The target was an archaeal protein of the polysaccharide deacetylase family.

Target sequence: MDADRDVNIPIPGSVAAGSIDRGSGTGPRFSSSERGMRILADLLDGLGVRGTFFMEGRTAEVTDCSFLAGHCIGLHGYDHEDLTGAQTGVVPDVEAVLGRGFDAVSDAVSHPTCFRAPYMTAGPDILEVVRSLGISADSSVYTPVGGPTDPFEVDGMEEYPVPKMRDSAGKTIAAYLWPMHEGRRVPSDYVRMAEGLSHLVLATHTWHMVETREGGVMDEVWISENAERVRVVVEGILDQGFEPCVIGQ

Starting binder: DDESDDDDSIVTIHAVVEKDGKILAPYMNFKLDQKGLTEEEILEKFVKFFRKNYPKYKIISVELE

Structure prediction before any mutation:
């Protein structure tokens, strides 16, 4: 799970990301993410499984997230930076912002042991940088469509790719739950995508448990039903004989 | 249904690059509006972006995953 600012957006000319404008500007918000972290942790605890939370450093500083200590903790930048500048036009000091994020997450929860790049986007040196922080696992890469989903070694790091493949209708599906949260996919699409795989990284955002891009912060009925949809996906995958694990183990 | 959000707008480039005699083969995600672009045009945009932002690296090869 990516534990990042609510409905994060790149801001042209800024290293720091914002949140989608809901009428008060693009200043970052964290309340949907904070609530979503609790929902996901309670869901995983109820299933008896540990998850991986890739934490944005700012999010770790400004939310109550210490309850995540029983889960695997990863790094997700500090201010959800566009580490390449492709969207913002500004390349951050990557070593500085990731070092700051690492320290913030360490102080709030525990030392990150894995990394996922904000926007799944990073430069050619990213694995060297995160390795210098003592991180040994990365999940910043998708598979080729229909390609192998197993972890592999690259540049002294263990890579945990997020699967992409074709569904039964020939459309691209990734093991990232945002289309389900946005009403474009159903739980059975993800349960079917897991069939026959030896390894599956399943991903979502913490804020997406509470808020949608078009609907904003959703009502309590939707939030409860959305959490149930996530449970159905996870249980449907486990029922196929998958053993739950965390990134890096 | 159209899957036009972040995941469909991301291409993965397998690059082979060199810096200070060291060769790396990174997988780099690159976000762009792919509509109407050929593979060659996508790779050309990535190469322009890469040279601008990573001038200390020499590109040996790029391919679209």
């Amino acid at each position: 799970m990516d534990a990042d600012r609510d409905v994060n957006i790149p801001i042209p000319g800024s290293v720091a990301a914002g949140s989608i404008d809901r009428g008060s500007g693009t200043g970052p918000r964290f309340s949907s993410s904070e609530r979503g972290m609790r929902i996901l942790a309670d869901l995983l605890d109820g299933l008896g499984v540990r998850g991986t939370f890739f934490m944005e450093g700012r999010t770790a500083e400004v939310t109550d997230c210490s309850f995540l200590a029983g889960h695997c903790i990863g790094l997700h930048g500090y201010d959800h930076e566009d580490l390449t500048g492709a969207q913002t036009g500004v390349v951050p000091d990557v070593e500085a912002v990731l070092g700051r994020g690492f320290d913030a997450v360490s102080d709030a929860v525990s030392h990150p042991t894995c990394f996922r790049a904000p926007y799944m986007t990073a430069g050619p040196d990213i694995l060297e940088v995160v390795r210098s922080l003592g991180i040994s696992a990365d999940s910043s890469v998708y598979t080729p469509v229909g390609g192998p989903t197993d972890p592999f070694e690259v540049d002294g790091m263990e890579e945990y790719p997020v699967p992409k493949m074709r569904d039964s209708a020939g459309k691209t599906i990734a093991a990232y739950l945002w289309p389900m949260h946005e009403g474009r996919r159903v739980p059975s699409d993800y349960v079917r995508m897991a069939e026959g795989l030896s390894h599956l990284v399943l991903a979502t955002h913490t804020w997406h448990m509470v808020e949608t891009r078009e609907g904003g912060v959703m009502d309590e009925v939707w939030i409860s039903e959305n959490a149930e949809r996530v449970r159905v996906v996870v249980e449907g995958i486990l029922d196929q004989g998958f053993e739950p694990c965390v990134i890096g183990q | 249904d159209d899957e036009s959000d972040d995941d469909d707008s991301i291409v993965t480039i397998h690059a082979v690059v060199e810096k200070d005699g060291k060769i790396l083969a990174p997988y780099m995600n690159f976000k762009l509006d792919q509509k109407g672009l050929t593979e060659e045009e996508i790779l050309e945009k990535f190469v322009k972006f890469f040279r601008k932002n990573y001038p200390k690296y020499k590109i040996i090869s790029v391919e679209l995953e």

Every structure and binding outcome here was predicted by computation; none was measured.

The first step, K31A, left predicted binding about the same. Lys31, on the binder's third strand, had rested against the target's Gln87, and alanine still reached it. The binder shifted, gaining salt bridges to the target's Arg185 and Asp155 while its Pro26 left the target's Pro124. The long lysine seemed dispensable, and the starting binder remained the working design.

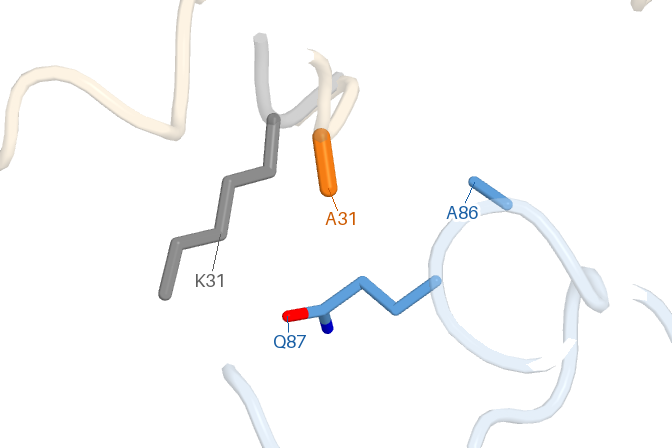
K31A beside the target's Ala86 and Gln87, with the old side chain gray, the new one orange and target residues blue. Only one of the repeated predictions is pictured each time, with dashes for its possible hydrogen bonds; the discussion ignores those that don't recur across predictions.

Step two combined E3D, M28W and Y54Q, and was predicted to weaken binding greatly. The binder's Glu3 had no regular partner, but its Met28, on the third strand, and Tyr54, in a loop, had both covered the target's Gly123 and Pro124. The variant could not be placed reliably. Tryptophan may have crowded that patch, or glutamine may have covered the proline less well than an aromatic ring did.

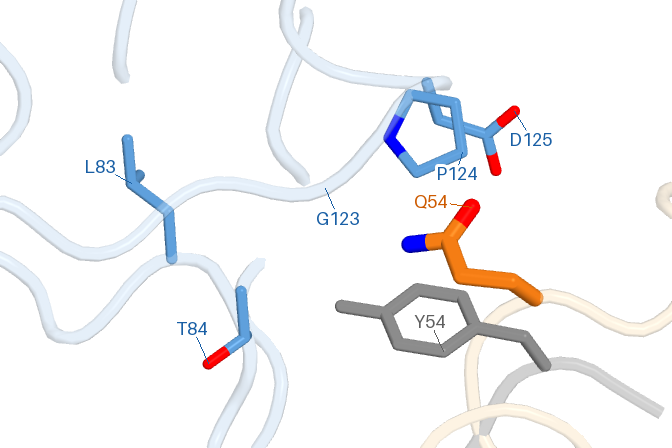
Y54Q near the target's Gly123, Pro124 and Asp125.

Next came D5S, F30L and Y54L, which together weakened predicted binding. In the binder, Asp5 of the N-terminal loop had formed a salt bridge with the target's Arg184, while Phe30 had made no lasting contact. Serine removed the charge at position 5, and leucine took away the ring at 54. Either loss could have mattered, but the variant's position on the target was too uncertain to say.

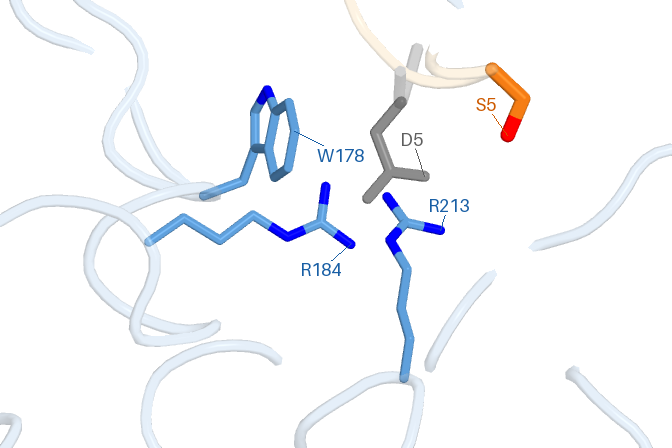
D5S, overlaid on the earlier pose, with the target's Trp178, Arg184 and Arg213.

In step four, Y27S, N29D and Y57F were predicted to weaken binding. On the binder's third strand, Tyr27 had lain against the target's Val141 and Phe152, and Asn29 had hydrogen-bonded to the target backbone at Met120 and Ser140. The binder's Tyr57 had touched the target's Pro124. No dependable complex emerged. Plausibly serine was too small for the hydrophobic patch, or aspartate fell short because its side chain, unlike asparagine's, normally cannot donate hydrogen bonds.

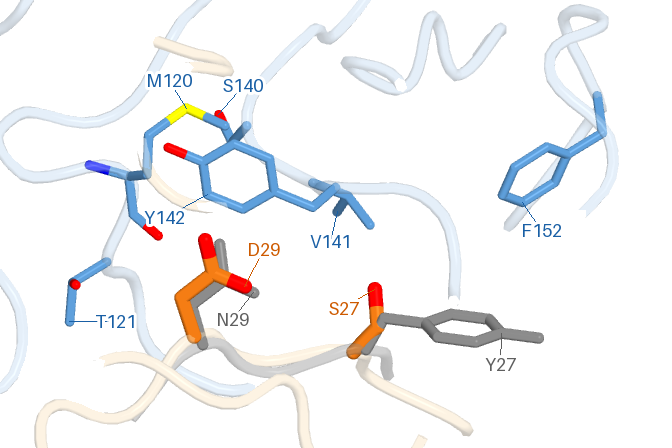
N29D and Y27S, overlaid on the earlier pose, near the target's Met120, Ser140, Val141 and Phe152.

With D1E, M28Y and Y54T, the prediction was for binding to weaken, and the binding mode was unresolved. The binder's Asp1 had held no steady contact, so suspicion fell on positions 28 and 54. A rigid ring in place of flexible methionine, or a short threonine in place of tyrosine, might have spoiled the fit around the target's Gly123 and Pro124.

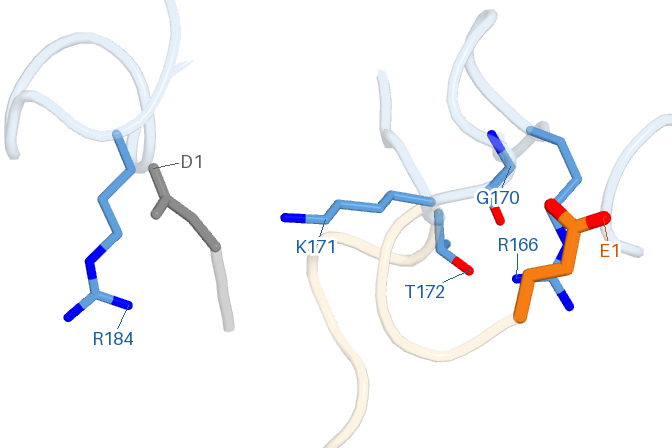
D1E, overlaid on the earlier pose, near the target's Arg166, Lys171 and Arg184.

Step six brought D7M, Y27V and F49S, a set computed to weaken binding. The binder's Asp7, in the N-terminal loop, had hydrogen-bonded to the target's Trp178 and, through its backbone, to the target's Lys164. Phe49, on the binder's helix, had met the target's Ala86. Shrinking the aromatic residues at 27 and 49 probably cost hydrophobic contact, though without a trustworthy structure the three effects could not be separated.

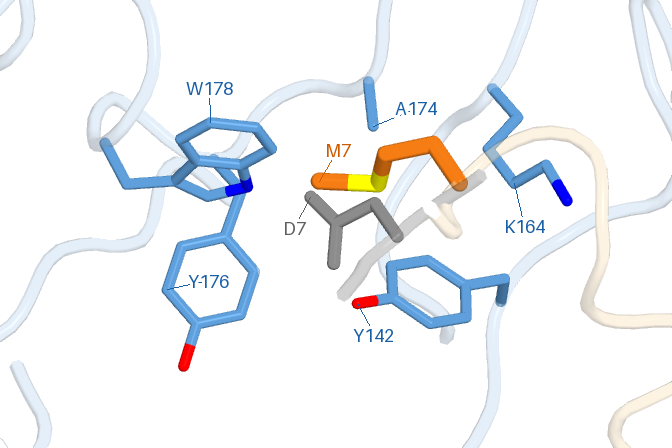
D7M among the target's Tyr142, Lys164, Tyr176 and Trp178.

D7P, K22M and F50E followed, and were predicted to weaken binding. Lys22, on the binder's second strand, had paired with the target's Glu128, and Phe50, on its helix, had leaned on the target's Pro124. The new arrangement was uncertain, and each mutation offered a possible cause: proline restricted the loop's backbone, methionine could not form a salt bridge, and glutamate put a charge into a nonpolar contact.

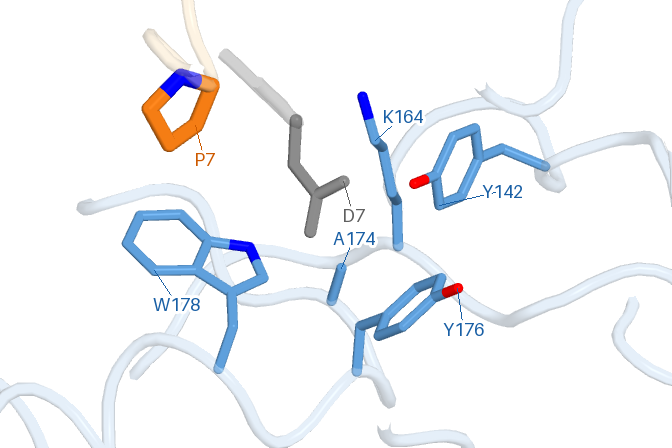
D7P, overlaid on the earlier pose, with the target's Tyr142, Lys164 and Trp178.

Step eight, E3H with V17T and L24M, made little difference to predicted binding. The binder's His3 reached the target's Trp178 and hydrogen-bonded to its Arg213. On the binder's strands, Thr17 only grazed the target's Pro124, as valine had, and Met24 settled against the target's Asp155. But as the binder shifted and picked up other contacts, its Asn29 lost a hydrogen bond to the target's Ser140. Gains and losses may have cancelled.

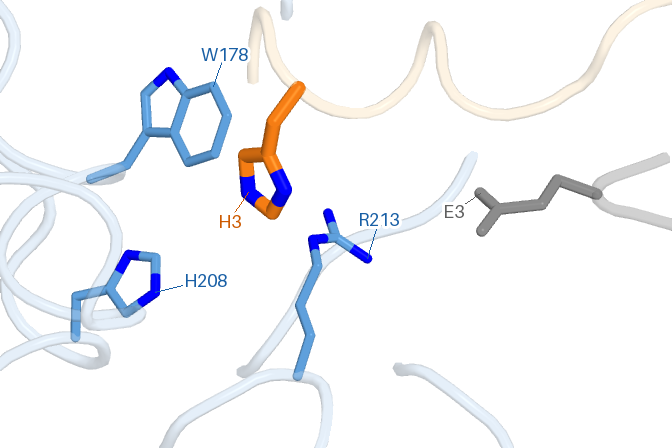
E3H near the target's Trp178, His208 and Arg213, with the old binder overlaid on the new pose.

E3D on its own was predicted neither to strengthen nor to weaken binding appreciably. The shorter acid merely brushed the target's Trp178 and Arg184. This suggested that the large loss in step two had come from M28W, Y54Q or both.

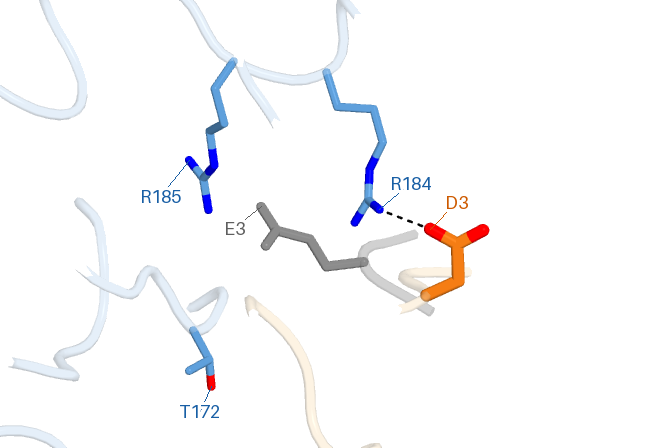
E3D near the target's Thr172, Arg184 and Arg185.

Step ten joined K31R, Y54F and Y57R, and modelled binding weakened. The binder's Tyr54 and Tyr57 had both bordered the target's Pro124, and the variant found no convincing placement. Since position 31 had tolerated alanine, the lost hydroxyl at 54 or the new charge at 57 seemed likelier causes, although arginine at 31 could not be excluded.

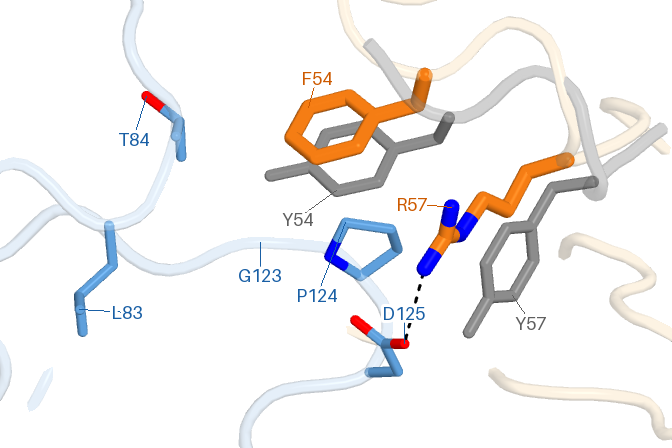
Y54F and Y57R around the target's Gly123, Pro124 and Asp125.

Then came E3Y, with predicted binding essentially unchanged. The tyrosine lay against the target's Arg213, where glutamate had made no stable contact. Histidine, aspartate and tyrosine had now all been tolerated here, so contacts from this position appeared to count for little. The working design was still the starting binder.

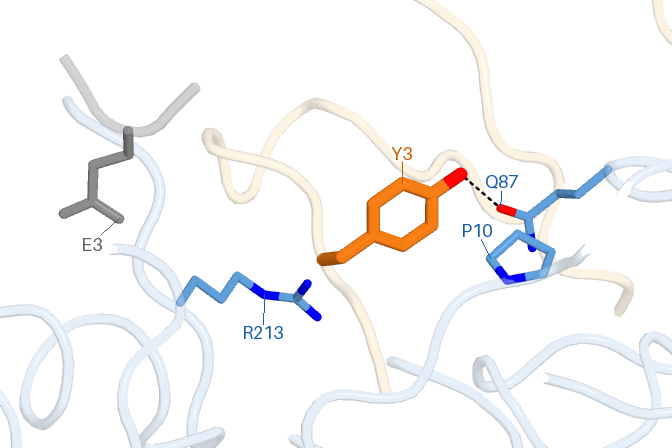
E3Y with the target's Pro10, Gln87 and Arg213, the old binder overlaid on the new pose.

Step twelve, E65L, was predicted to strengthen binding greatly. The binder's C-terminal residue touched the target's Pro144 both before and after, but leucine offered that nonpolar ring a hydrocarbon partner, probably avoiding the cost of pulling a charged side chain away from water. Elsewhere, the binder's Thr12 and Asn29 gained hydrogen bonds to the target backbone at Tyr142, and its Leu24 met the target's Glu128. This variant became the working design.

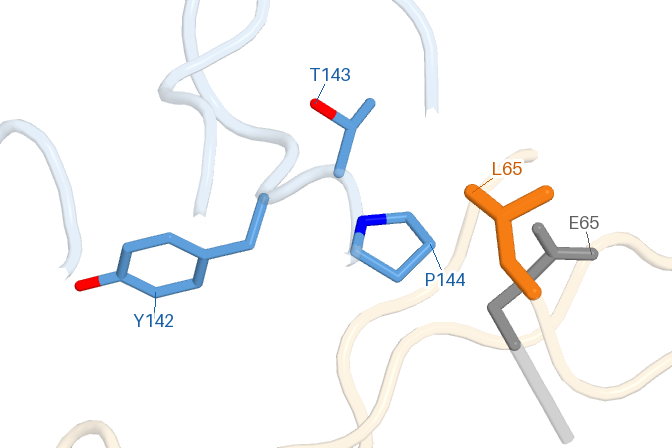
E65L beside the target's Tyr142, Thr143 and Pro144.

On that background, D5E, D7F and F49Y strengthened predicted binding. The binder's Phe7 kept the backbone hydrogen bond to the target's Lys164 and set its ring among the target's Tyr142, Ala174, Tyr176 and Trp178. The binder's Glu5 only skimmed that tryptophan, as Asp5 had in the working design, and its Tyr49 touched the target's Ala86 more lightly than phenylalanine had.

The binder also shifted, so that its Asp8 gained a salt bridge to the target's Arg166 and a hydrogen bond to the target's Thr172, while the contacts added in step twelve were lost. The ring at position 7 was the likeliest contributor, but it was not tested alone. All three mutations were carried forward.

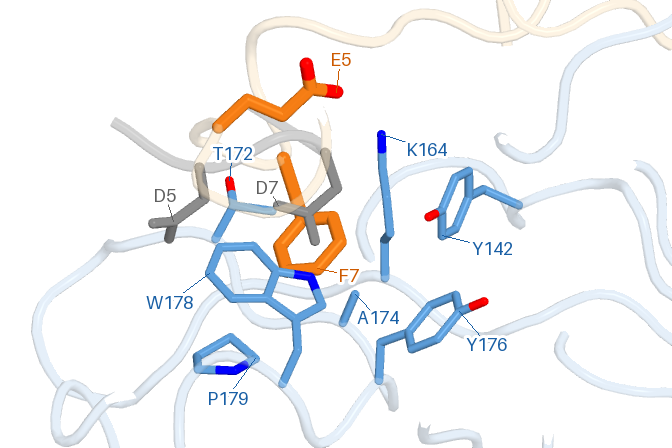
D7F and D5E with the target's Tyr142, Lys164, Ala174, Tyr176 and Trp178.

S4V, in step fourteen, had no clear effect on computed binding. The binder's Ser4 had made a backbone hydrogen bond to the target's Arg184, whereas valine rested against the target's Arg213. The binder's Lys22 also came near a like charge, the target's Arg131. The trade seemed roughly even, and serine stayed.

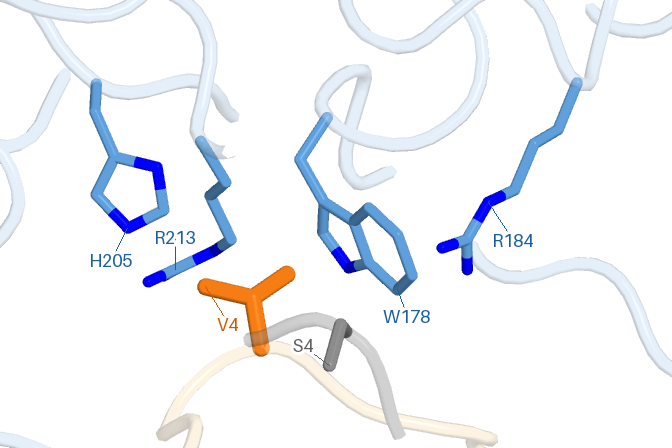
S4V near the target's Trp178, Arg184 and Arg213.

Step fifteen, F7W, was predicted to strengthen binding. Tryptophan retained the phenylalanine's contacts and backbone hydrogen bond, and also spread against the target's Lys164, Thr172 and Ile173, so the larger ring apparently filled this site more completely. Nearby, the backbone of the binder's Glu3 bonded to the target's Arg184, and its Glu5 settled on the target's Pro179 and Arg185. Trp7 entered the working design.

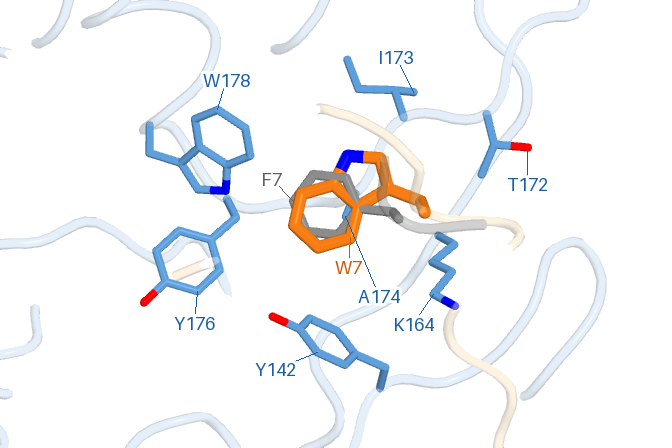
F7W among the target's Tyr142, Lys164, Thr172, Ile173, Tyr176 and Trp178.

With D1A, predicted binding stayed about level. The binder's Asp1 had lacked a consistent partner, and alanine scarcely reached the target's Arg213, so there was probably little to gain or lose at this tip of the chain. The mutation was not kept.

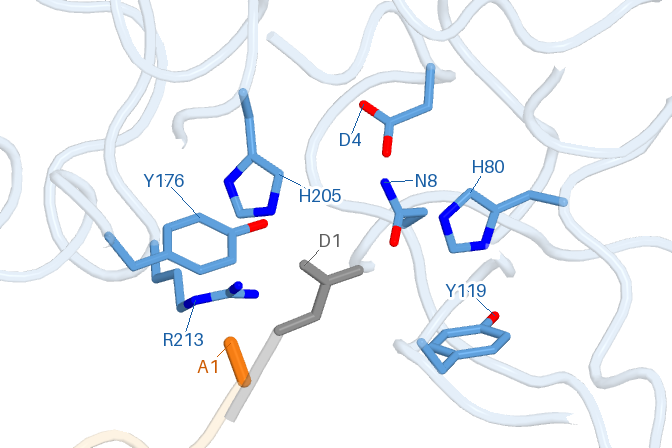
D1A with the target's Tyr176, His205 and Arg213.

The best design overall was therefore the one from step fifteen. It carried D5E, D7W, F49Y and E65L, and was predicted to bind far more strongly than the start, with a confidently modelled interface.

Final binder: DDESEDWDSIVTIHAVVEKDGKILAPYMNFKLDQKGLTEEEILEKFVKYFRKNYPKYKIISVELL

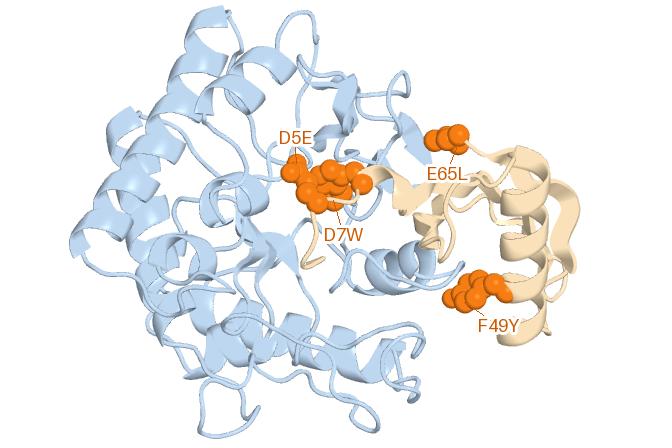
The whole final complex, with the target pale blue, the binder pale orange and side chains that differ from the start as orange spheres.

So what did this target want from a binder? The predictions most clearly favored a nonpolar leucine at position 65, against the target's Pro144, and a large aromatic residue at position 7, best of all tryptophan, in the site lined by the target's Tyr142, Ala174, Tyr176 and Trp178. Each had support from a single mutation.

They also favored keeping the binder's Met28, Phe50, Tyr54 and Tyr57 around the target's Pro124, its Tyr27 on the target's Val141 and Phe152, and its Asn29 as an amide bonding to the target backbone. Complementary charges completed the modelled interface, with the binder's Glu5, Asp8 and Lys22 facing the target's Arg185, Arg166 and Glu128, respectively. Binder positions 1, 3, 4 and 31 tolerated the single mutations tried but offered no clear gain. The changes to avoid, judging only from mutations made in groups, were shrinking or charging the aromatic residues at the interface, enlarging Met28, and turning Asn29 into an acid.